The starting design was an antibody Fv set against a YdhG-like domain-containing protein from Actinomycetes, with the light chain making most of the contacts and the heavy chain reaching an adjoining patch. All structures and effects on binding described here were predicted by computation, and none was measured.

Target sequence: MGTVTDYLAAIDDAGRRAALTRVIDLARQVVPDAEEGMGYGMPALRHRGKPLVAVVWAAKHLSVFPFSSAVVDAVAGDLDGFSLSKGTIRFTEDRPVPDAVVARLVRLRADEIEGRR

Starting design: VH: DVQLQESGPSLVKPSQTLSLTCSVTGDSVSSGVWSWIRKFPGNRLEYMGYVDNSGKTQYNPSLKSRISITRDTSKNQYYLDLNSVTTEDTATYYCANLFKGYWGQGTLVTVSA VL: DIVLTQSPATLSVTPGNSVSLSCRASQSVLDFLHWYQQKSHESPRLLIKFADDAMSGIPSRFSGSGSGTDFTLSINSVETEDFGMYFCQQSGEDTQTFGGGTKLEIK

The predicted pose of the binder on its target:
Amino acid sequence: MGTVTDYLAAIDDAGRRAALTRVIDLARQVVPDAEEGMGYGMPALRHRGKPLVAVVWAAKHLSVFPFSSAVVDAVAGDLDGFSLSKGTIRFTEDRPVPDAVVARLVRLRADEIEGRR
Amino acid sequence: DVQLQESGPSLVKPSQTLSLTCSVTGDSVSSGVWSWIRKFPGNRLEYMGYVDNSGKTQYNPSLKSRISITRDTSKNQYYLDLNSVTTEDTATYYCANLFKGYWGQGTLVTVSA
Amino acid sequence: DIVLTQSPATLSVTPGNSVSLSCRASQSVLDFLHWYQQKSHESPRLLIKFADDAMSGIPSRFSGSGSGTDFTLSINSVETEDFGMYFCQQSGEDTQTFGGGTKLEIK
């Protein structure tokens, strides 16, 4: 039983659920020992006691939260046409964040947590 | 639809324990994150803490020595215990699921001799 | 703790006009800034989460913007039902905090 698993299971719309689940599945492939917990008041994957990544749906978009403005900045060049802010990458079911970009942002955040670059 | 309702005493004496119940309908306390918030006279809001779907808690450090948040999934309720109250604990207490935006009506608790 | 400073404390407006409410954080909260409305004798109502994500059922005249330390709630064409208190809340660290509020009142 986990916070992220419960959040995803509660999503009624199958397309939203699948899109967010895909991001979480990729994150687990990059950081296999990530634990489910809370990050800044929301369900999140955690690594070494720090928030790693979270996903959220809203009425008009989906979001990935890497918990780092530096990580968003680092991948921004691969996300032309996506809506970004300091801590958020927004996407839609029709235009998902590419798998390679998801994997890279999770690796970058894990490196920050581990004290690497 | 989801409803949260606080219940408990409206008057508590200093040094006693303030105990409140949040009854939840339309959603399960075994799923998600359930919080207590209070609003002091003068409109200042304070986050007190939460209990999550696994029963883990997180408390505001300013309250950590005095606060306990627990739940009873069979009754679909969760609880606040605040020990050793003073008049500074007089406030309107809300139960809430902040992430989903659910709030109870709030209950005024006065701490007075 | 992260201090959230809301300004102005009171904002008087004639219905039909547009307003902007400010929330400034003492340190970066990334996008983890949320907006609430609280009318007299009601519980807080979550309007906007994560700086700009309007909750389901919130009128389109409400919008949020900002990131980091400076955040704005905008209400285009204020309606009489919009008067009340507005609070910002941050979840950018473990100890969450609320701003002191802005009272929106009829001019």

Residues are numbered sequentially along each chain, without an antibody numbering scheme. Heavy-chain Phe99 and light-chain Leu30, Phe32 and Phe50 covered a largely hydrophobic stretch of the target, from Tyr7 across Met42 and Val56 to Phe65 and Phe67. Beside it, light-chain Asp31 and Ser67 hydrogen-bonded to the target loop spanning Ser85 to Thr88, while light-chain Asp52 and Asp53 met the target's Arg90 and His61.

The first step was heavy-chain Phe99His, in CDR-H3, where the phenyl ring lay against the target's Tyr7, Met42, Pro43 and Val56. Predicted affinity fell sharply, and the edit was dropped. The complex could no longer be placed reliably, probably because a smaller, polar ring suited these greasy neighbours poorly.

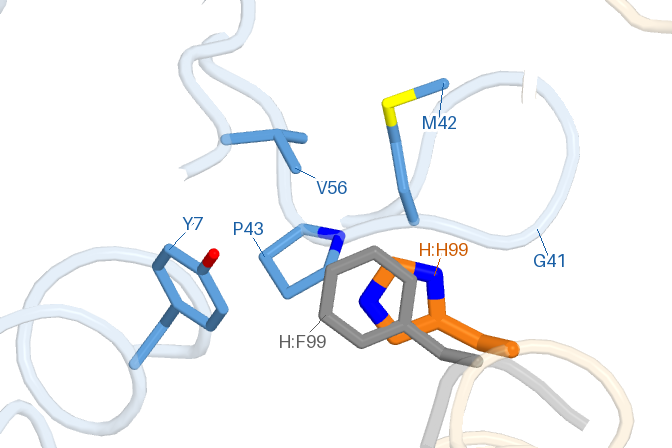
Heavy-chain Phe99His near the target's Tyr7, Met42, Pro43 and Val56, with the old side chain gray, the new one orange and target residues blue. These views use one predicted model apiece and draw its polar contacts as dashes; the text goes by what most predictions agree on, which may be fewer bonds.

Light-chain Leu30Met changed a CDR-L1 residue that rested on the target's Phe67. The modelled interaction got stronger, making this the best design so far. Methionine kept Phe67 and also reached the target's Ser68 and Gly87, suggesting that a longer, flexible side chain could bridge the two loops. The gain came despite lost hydrogen bonds from heavy-chain Asn53 to the target's Asp6 and from light-chain Ser91 to its Tyr40 backbone.

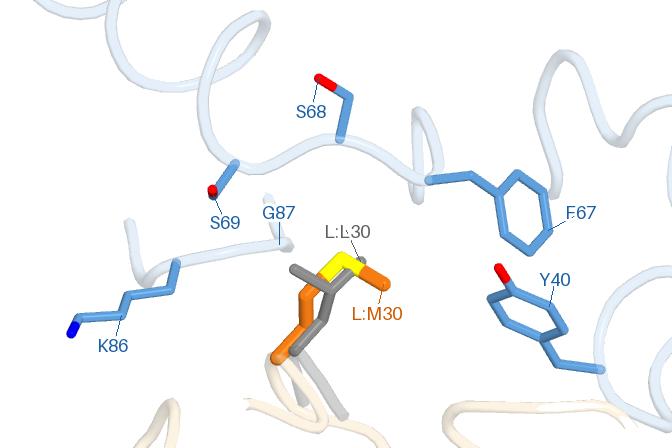
Light-chain Leu30Met with the target's Phe67, Ser68, Lys86 and Gly87.

Heavy-chain Phe99Tyr added a hydroxyl to the ring sitting among the target's Tyr7, Met42 and Pro43. The modelled interface deteriorated badly, so phenylalanine stayed. With no dependable binding geometry to inspect, I can only infer that the site lacked room or a partner for a polar tip.

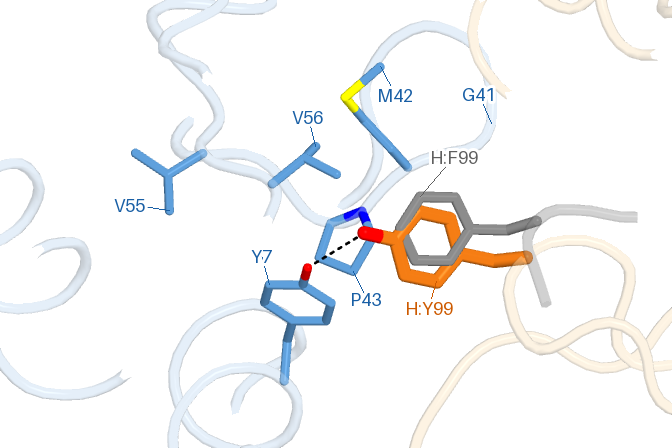
Heavy-chain Phe99Tyr beside the target's Tyr7, Met42, Pro43 and Val56.

Next came light-chain Asp31Thr, in CDR-L1, where aspartate hydrogen-bonded to the target's Ser85 and Thr88. Computed binding went up markedly, and the edit was carried forward. Threonine gave up Ser85 but kept a hydrogen bond to Thr88 and nestled against that residue. A neutral hydroxyl with a methyl group may have served this loop without the cost of stripping water from a carboxylate.

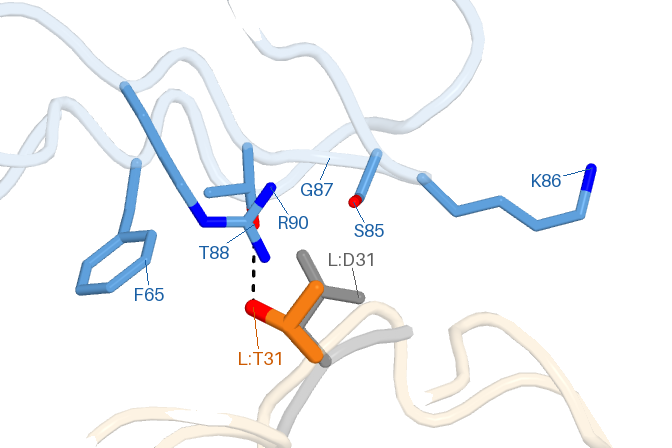
Light-chain Asp31Thr with the target's Ser85 to Thr88 loop and Arg90.

Heavy-chain Ser31Lys altered a CDR-H1 residue that had no lasting hold on the target. Predicted affinity hardly moved, and serine was retained. Lysine leaned on the target's Asp6 without forming a salt bridge, while light-chain Thr31 lost its packing against Thr88. Bringing opposite charges together at this edge apparently offered no net benefit.

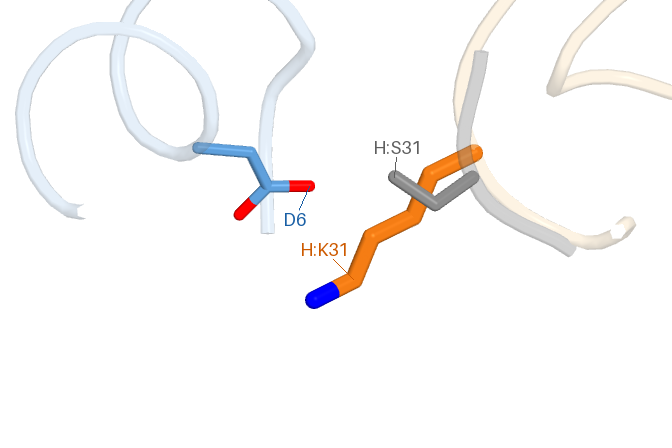
Heavy-chain Ser31Lys and the target's Asp6.

Heavy-chain Phe99Arg put a long, charged side chain in place of the ring contacting the target's Tyr7, Met42, Pro43 and Val56. This variant was expected to be a much weaker binder and was discarded. Again no trustworthy arrangement of the complex emerged. Histidine, tyrosine and arginine all brought polar atoms here, which suggests that the site favoured a purely hydrophobic group.

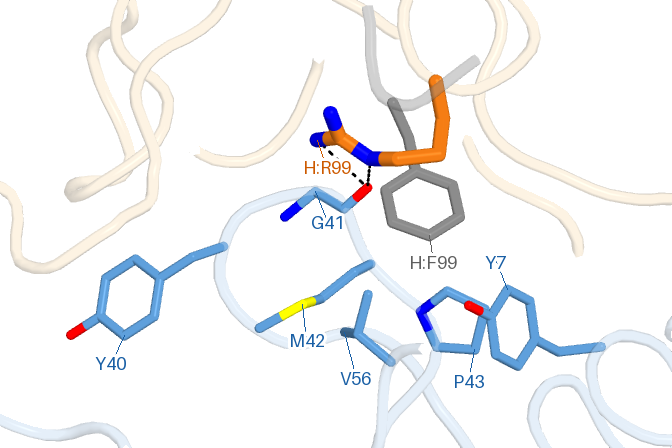
Heavy-chain Phe99Arg near the target's Tyr7, Tyr40, Met42, Pro43 and Val56.

The following step combined heavy-chain Val33Thr + light-chain Asp52Thr. The valine, in CDR-H1, lay against the target's Met38, and the aspartate, in CDR-L2, formed a salt bridge with its Arg90. The modelled interface improved, and both edits entered the best design so far. Heavy-chain Thr33 only grazed the target's Met38 and Gly41, and light-chain Thr52 only grazed its His61 and Arg90. These sparser contacts did not explain the gain, and neither edit can be credited alone, but the salt bridge was evidently dispensable in this pairing.

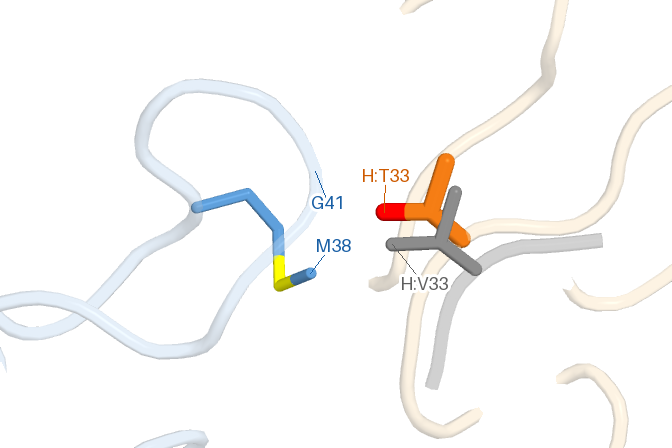
Heavy-chain Val33Thr with the target's Met38 and Gly41.

In heavy-chain Ser54Arg + light-chain Ser28Ala, the first serine, in CDR-H2, made no consistent contact, and the second, in CDR-L1, brushed the target's Lys86. Computed binding went down steeply, and neither edit was kept. Arginine hydrogen-bonded to the backbone of the target's Glu36, alanine stood clear of the target, and light-chain Thr52 gained a hydrogen bond to Arg90. Those changes did not account for the loss, which cannot be assigned to either edit.

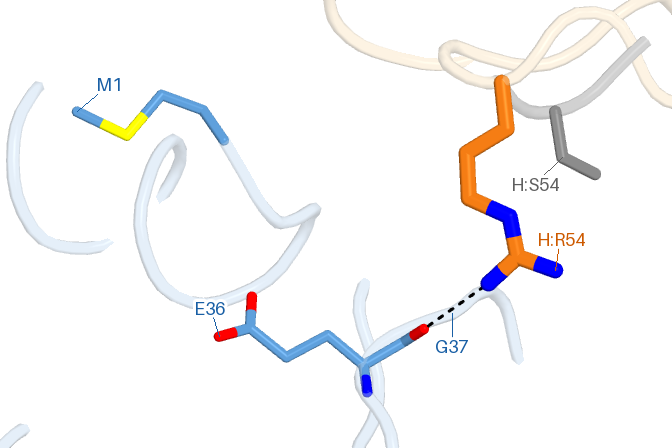
Heavy-chain Ser54Arg with the target's Met1, Glu36 and Gly37.

Heavy-chain Ser30Ala removed a CDR-H1 hydroxyl that did not engage the target. The modelled interaction was essentially unchanged, and the edit was not adopted. Alanine found no partner either, as would fit a position outside the interface.

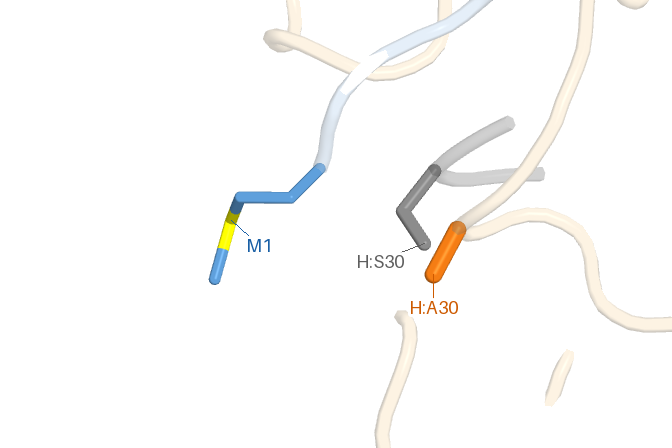
Heavy-chain Ser30Ala and the target's Met1.

Light-chain Met30Thr shortened the side chain that by now spanned the target's Phe67, Ser68, Lys86 and Gly87. Predicted affinity fell a long way, so methionine remained. Threonine still touched Lys86 and Gly87 but let go of Phe67 and Ser68. Since leucine had reached only the Phe67 side, methionine's advantage probably lay in holding both loops at once.

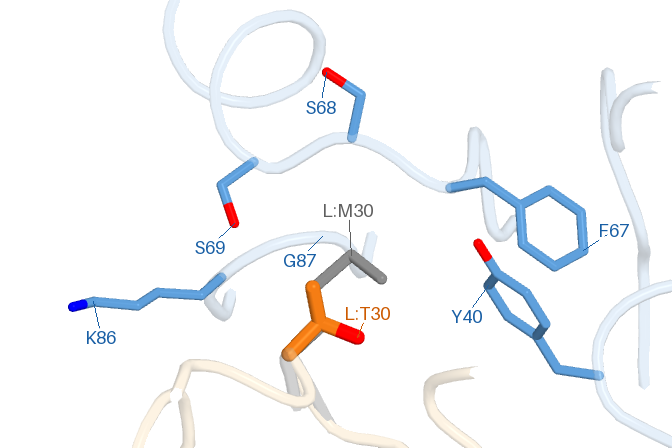
Light-chain Met30Thr with the target's Phe67, Ser68, Lys86 and Gly87.

Heavy-chain Asn53Val replaced a CDR-H2 amide lying against Thr3 of the target's first helix. Computed binding stayed about level, and asparagine was left in place. Valine made the same contact, so this spot seemed indifferent to whether a modest side chain was polar or hydrophobic.

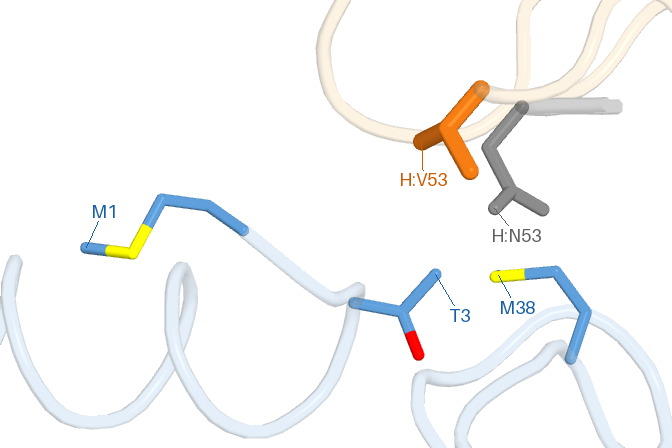
Heavy-chain Asn53Val with the target's Met1, Thr3 and Met38.

Light-chain Phe32Val acted on the CDR-L1 ring set among the target's Tyr40, Met42, Phe65 and Phe67. The modelled interaction got much weaker, and the edit was rejected. Valine retained Tyr40 and Phe65 but lost Met42 and Phe67. Light-chain Met30 and Glu93 came against Tyr40, and light-chain Ser91 regained its hydrogen bond to that residue's backbone, yet these apparently could not make up for the missing ring.

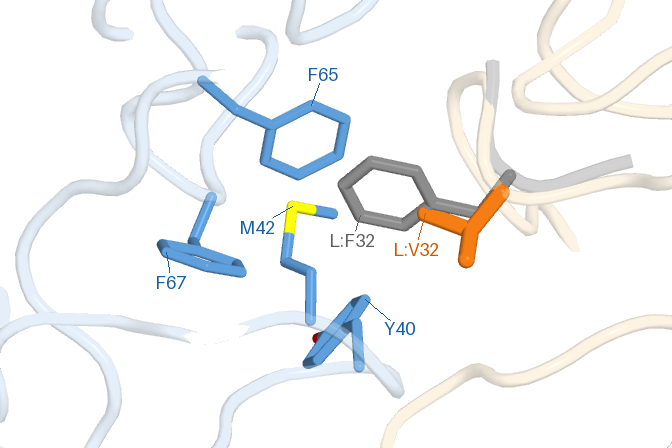
Light-chain Phe32Val among the target's Tyr40, Met42, Phe65 and Phe67.

Light-chain Phe32Trp placed a larger ring among the same target residues. Here the modelled interface deteriorated severely, and phenylalanine was kept. Tryptophan held Met42, Phe65 and Phe67 but lost Tyr40. Taken with valine, this suggests that the site needed the size and shape of a phenyl ring to meet all its walls.

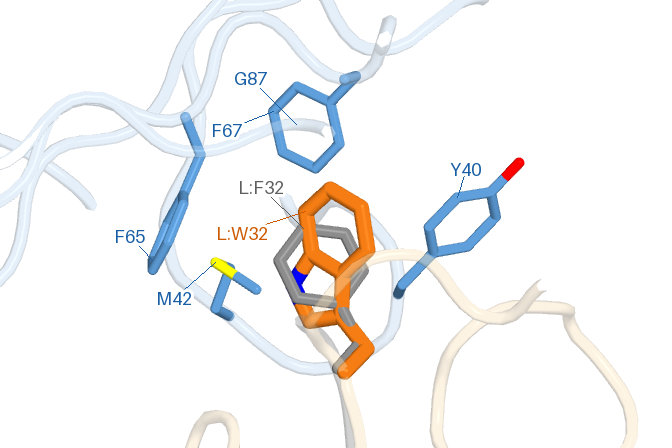
Light-chain Phe32Trp with the target's Tyr40, Met42, Phe65 and Phe67.

Light-chain Phe50Leu exchanged the CDR-L2 ring covering the target's Met42, Val56 and Phe65 for an aliphatic side chain. The result was expected to be a weaker binder and was set aside. Leucine touched the same residues, and light-chain Ser67 added a contact with the target's Ser85, so the contacts alone gave no explanation. A flat ring may simply have covered these strands more closely.

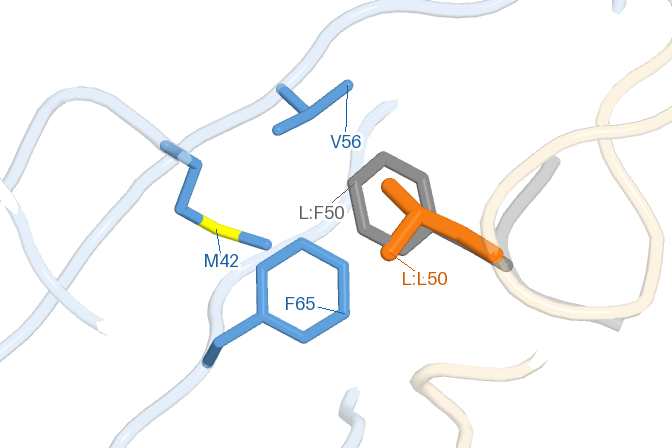
Light-chain Phe50Leu against the target's Met42, Val56 and Phe65.

Heavy-chain Thr33Ser + light-chain Asp94Leu changed a threonine that skimmed the target's Met38 and Gly41 and a CDR-L3 aspartate that lightly touched its Tyr40. Predicted affinity fell heavily, and both edits were dropped. The binding geometry became too uncertain to read, leaving it unclear which edit did the damage or why.

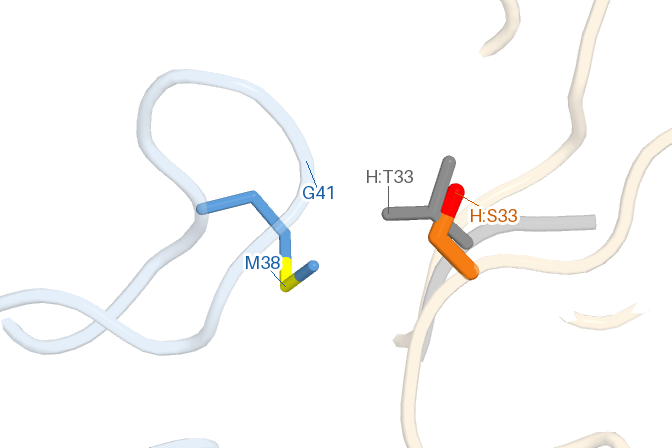
Heavy-chain Thr33Ser with the target's Met38 and Gly41.

Light-chain Asp53Ala trimmed a CDR-L2 side chain that rested against the target's Ala58 and hydrogen-bonded to its His61. Computed binding went down substantially, so aspartate stayed. Alanine made only glancing contact with either residue, and the likely cost was the lost hydrogen bond together with the packing around it.

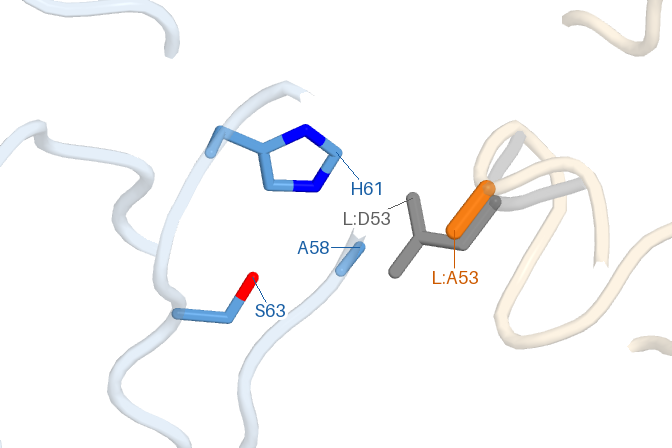
Light-chain Asp53Ala with the target's Ala58, His61 and Ser63.

The best design overall carried heavy-chain Val33Thr + light-chain Leu30Met + light-chain Asp31Thr + light-chain Asp52Thr. It was expected to be a much stronger binder than the start, and its interface was modelled with confidence.

Final design: VH: DVQLQESGPSLVKPSQTLSLTCSVTGDSVSSGTWSWIRKFPGNRLEYMGYVDNSGKTQYNPSLKSRISITRDTSKNQYYLDLNSVTTEDTATYYCANLFKGYWGQGTLVTVSA VL: DIVLTQSPATLSVTPGNSVSLSCRASQSVMTFLHWYQQKSHESPRLLIKFATDAMSGIPSRFSGSGSGTDFTLSINSVETEDFGMYFCQQSGEDTQTFGGGTKLEIK

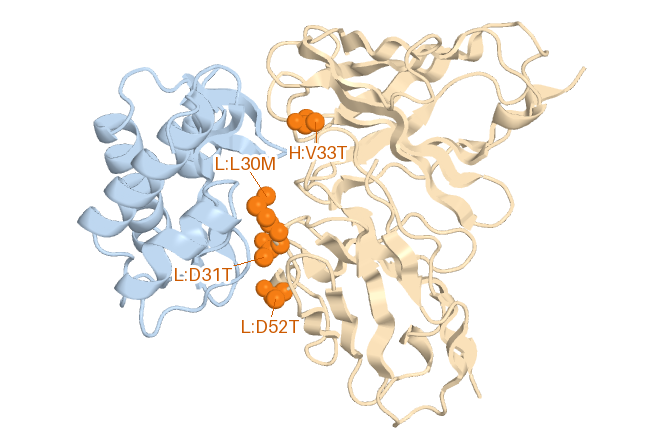
The whole final complex, with the target pale blue, the binder pale orange and the side chains that differ from the start as orange spheres.

For this target, the predictions favoured phenylalanine at heavy-chain 99 and light-chain 32 and 50, covering the hydrophobic surface around the target's Met42, Val56 and Phe65. They also favoured a long, flexible methionine at light-chain 30 to link the target's Phe67 and Lys86 loops, a neutral threonine at light-chain 31 to hydrogen-bond to its Thr88, and aspartate at light-chain 53 facing its His61. Threonines at heavy-chain 33 and light-chain 52 were supported only as a pair, while the substitutions tried at heavy-chain 30, 31 and 53 made little difference.

The changes to avoid, as modelled, were polar or charged groups at heavy-chain 99, a smaller or larger side chain at light-chain 32, leucine at light-chain 50, and shortening of light-chain 30 or 53. Extra hydrogen bonds did not guarantee better predicted affinity, and a close fit to the hydrophobic patch appeared to matter more.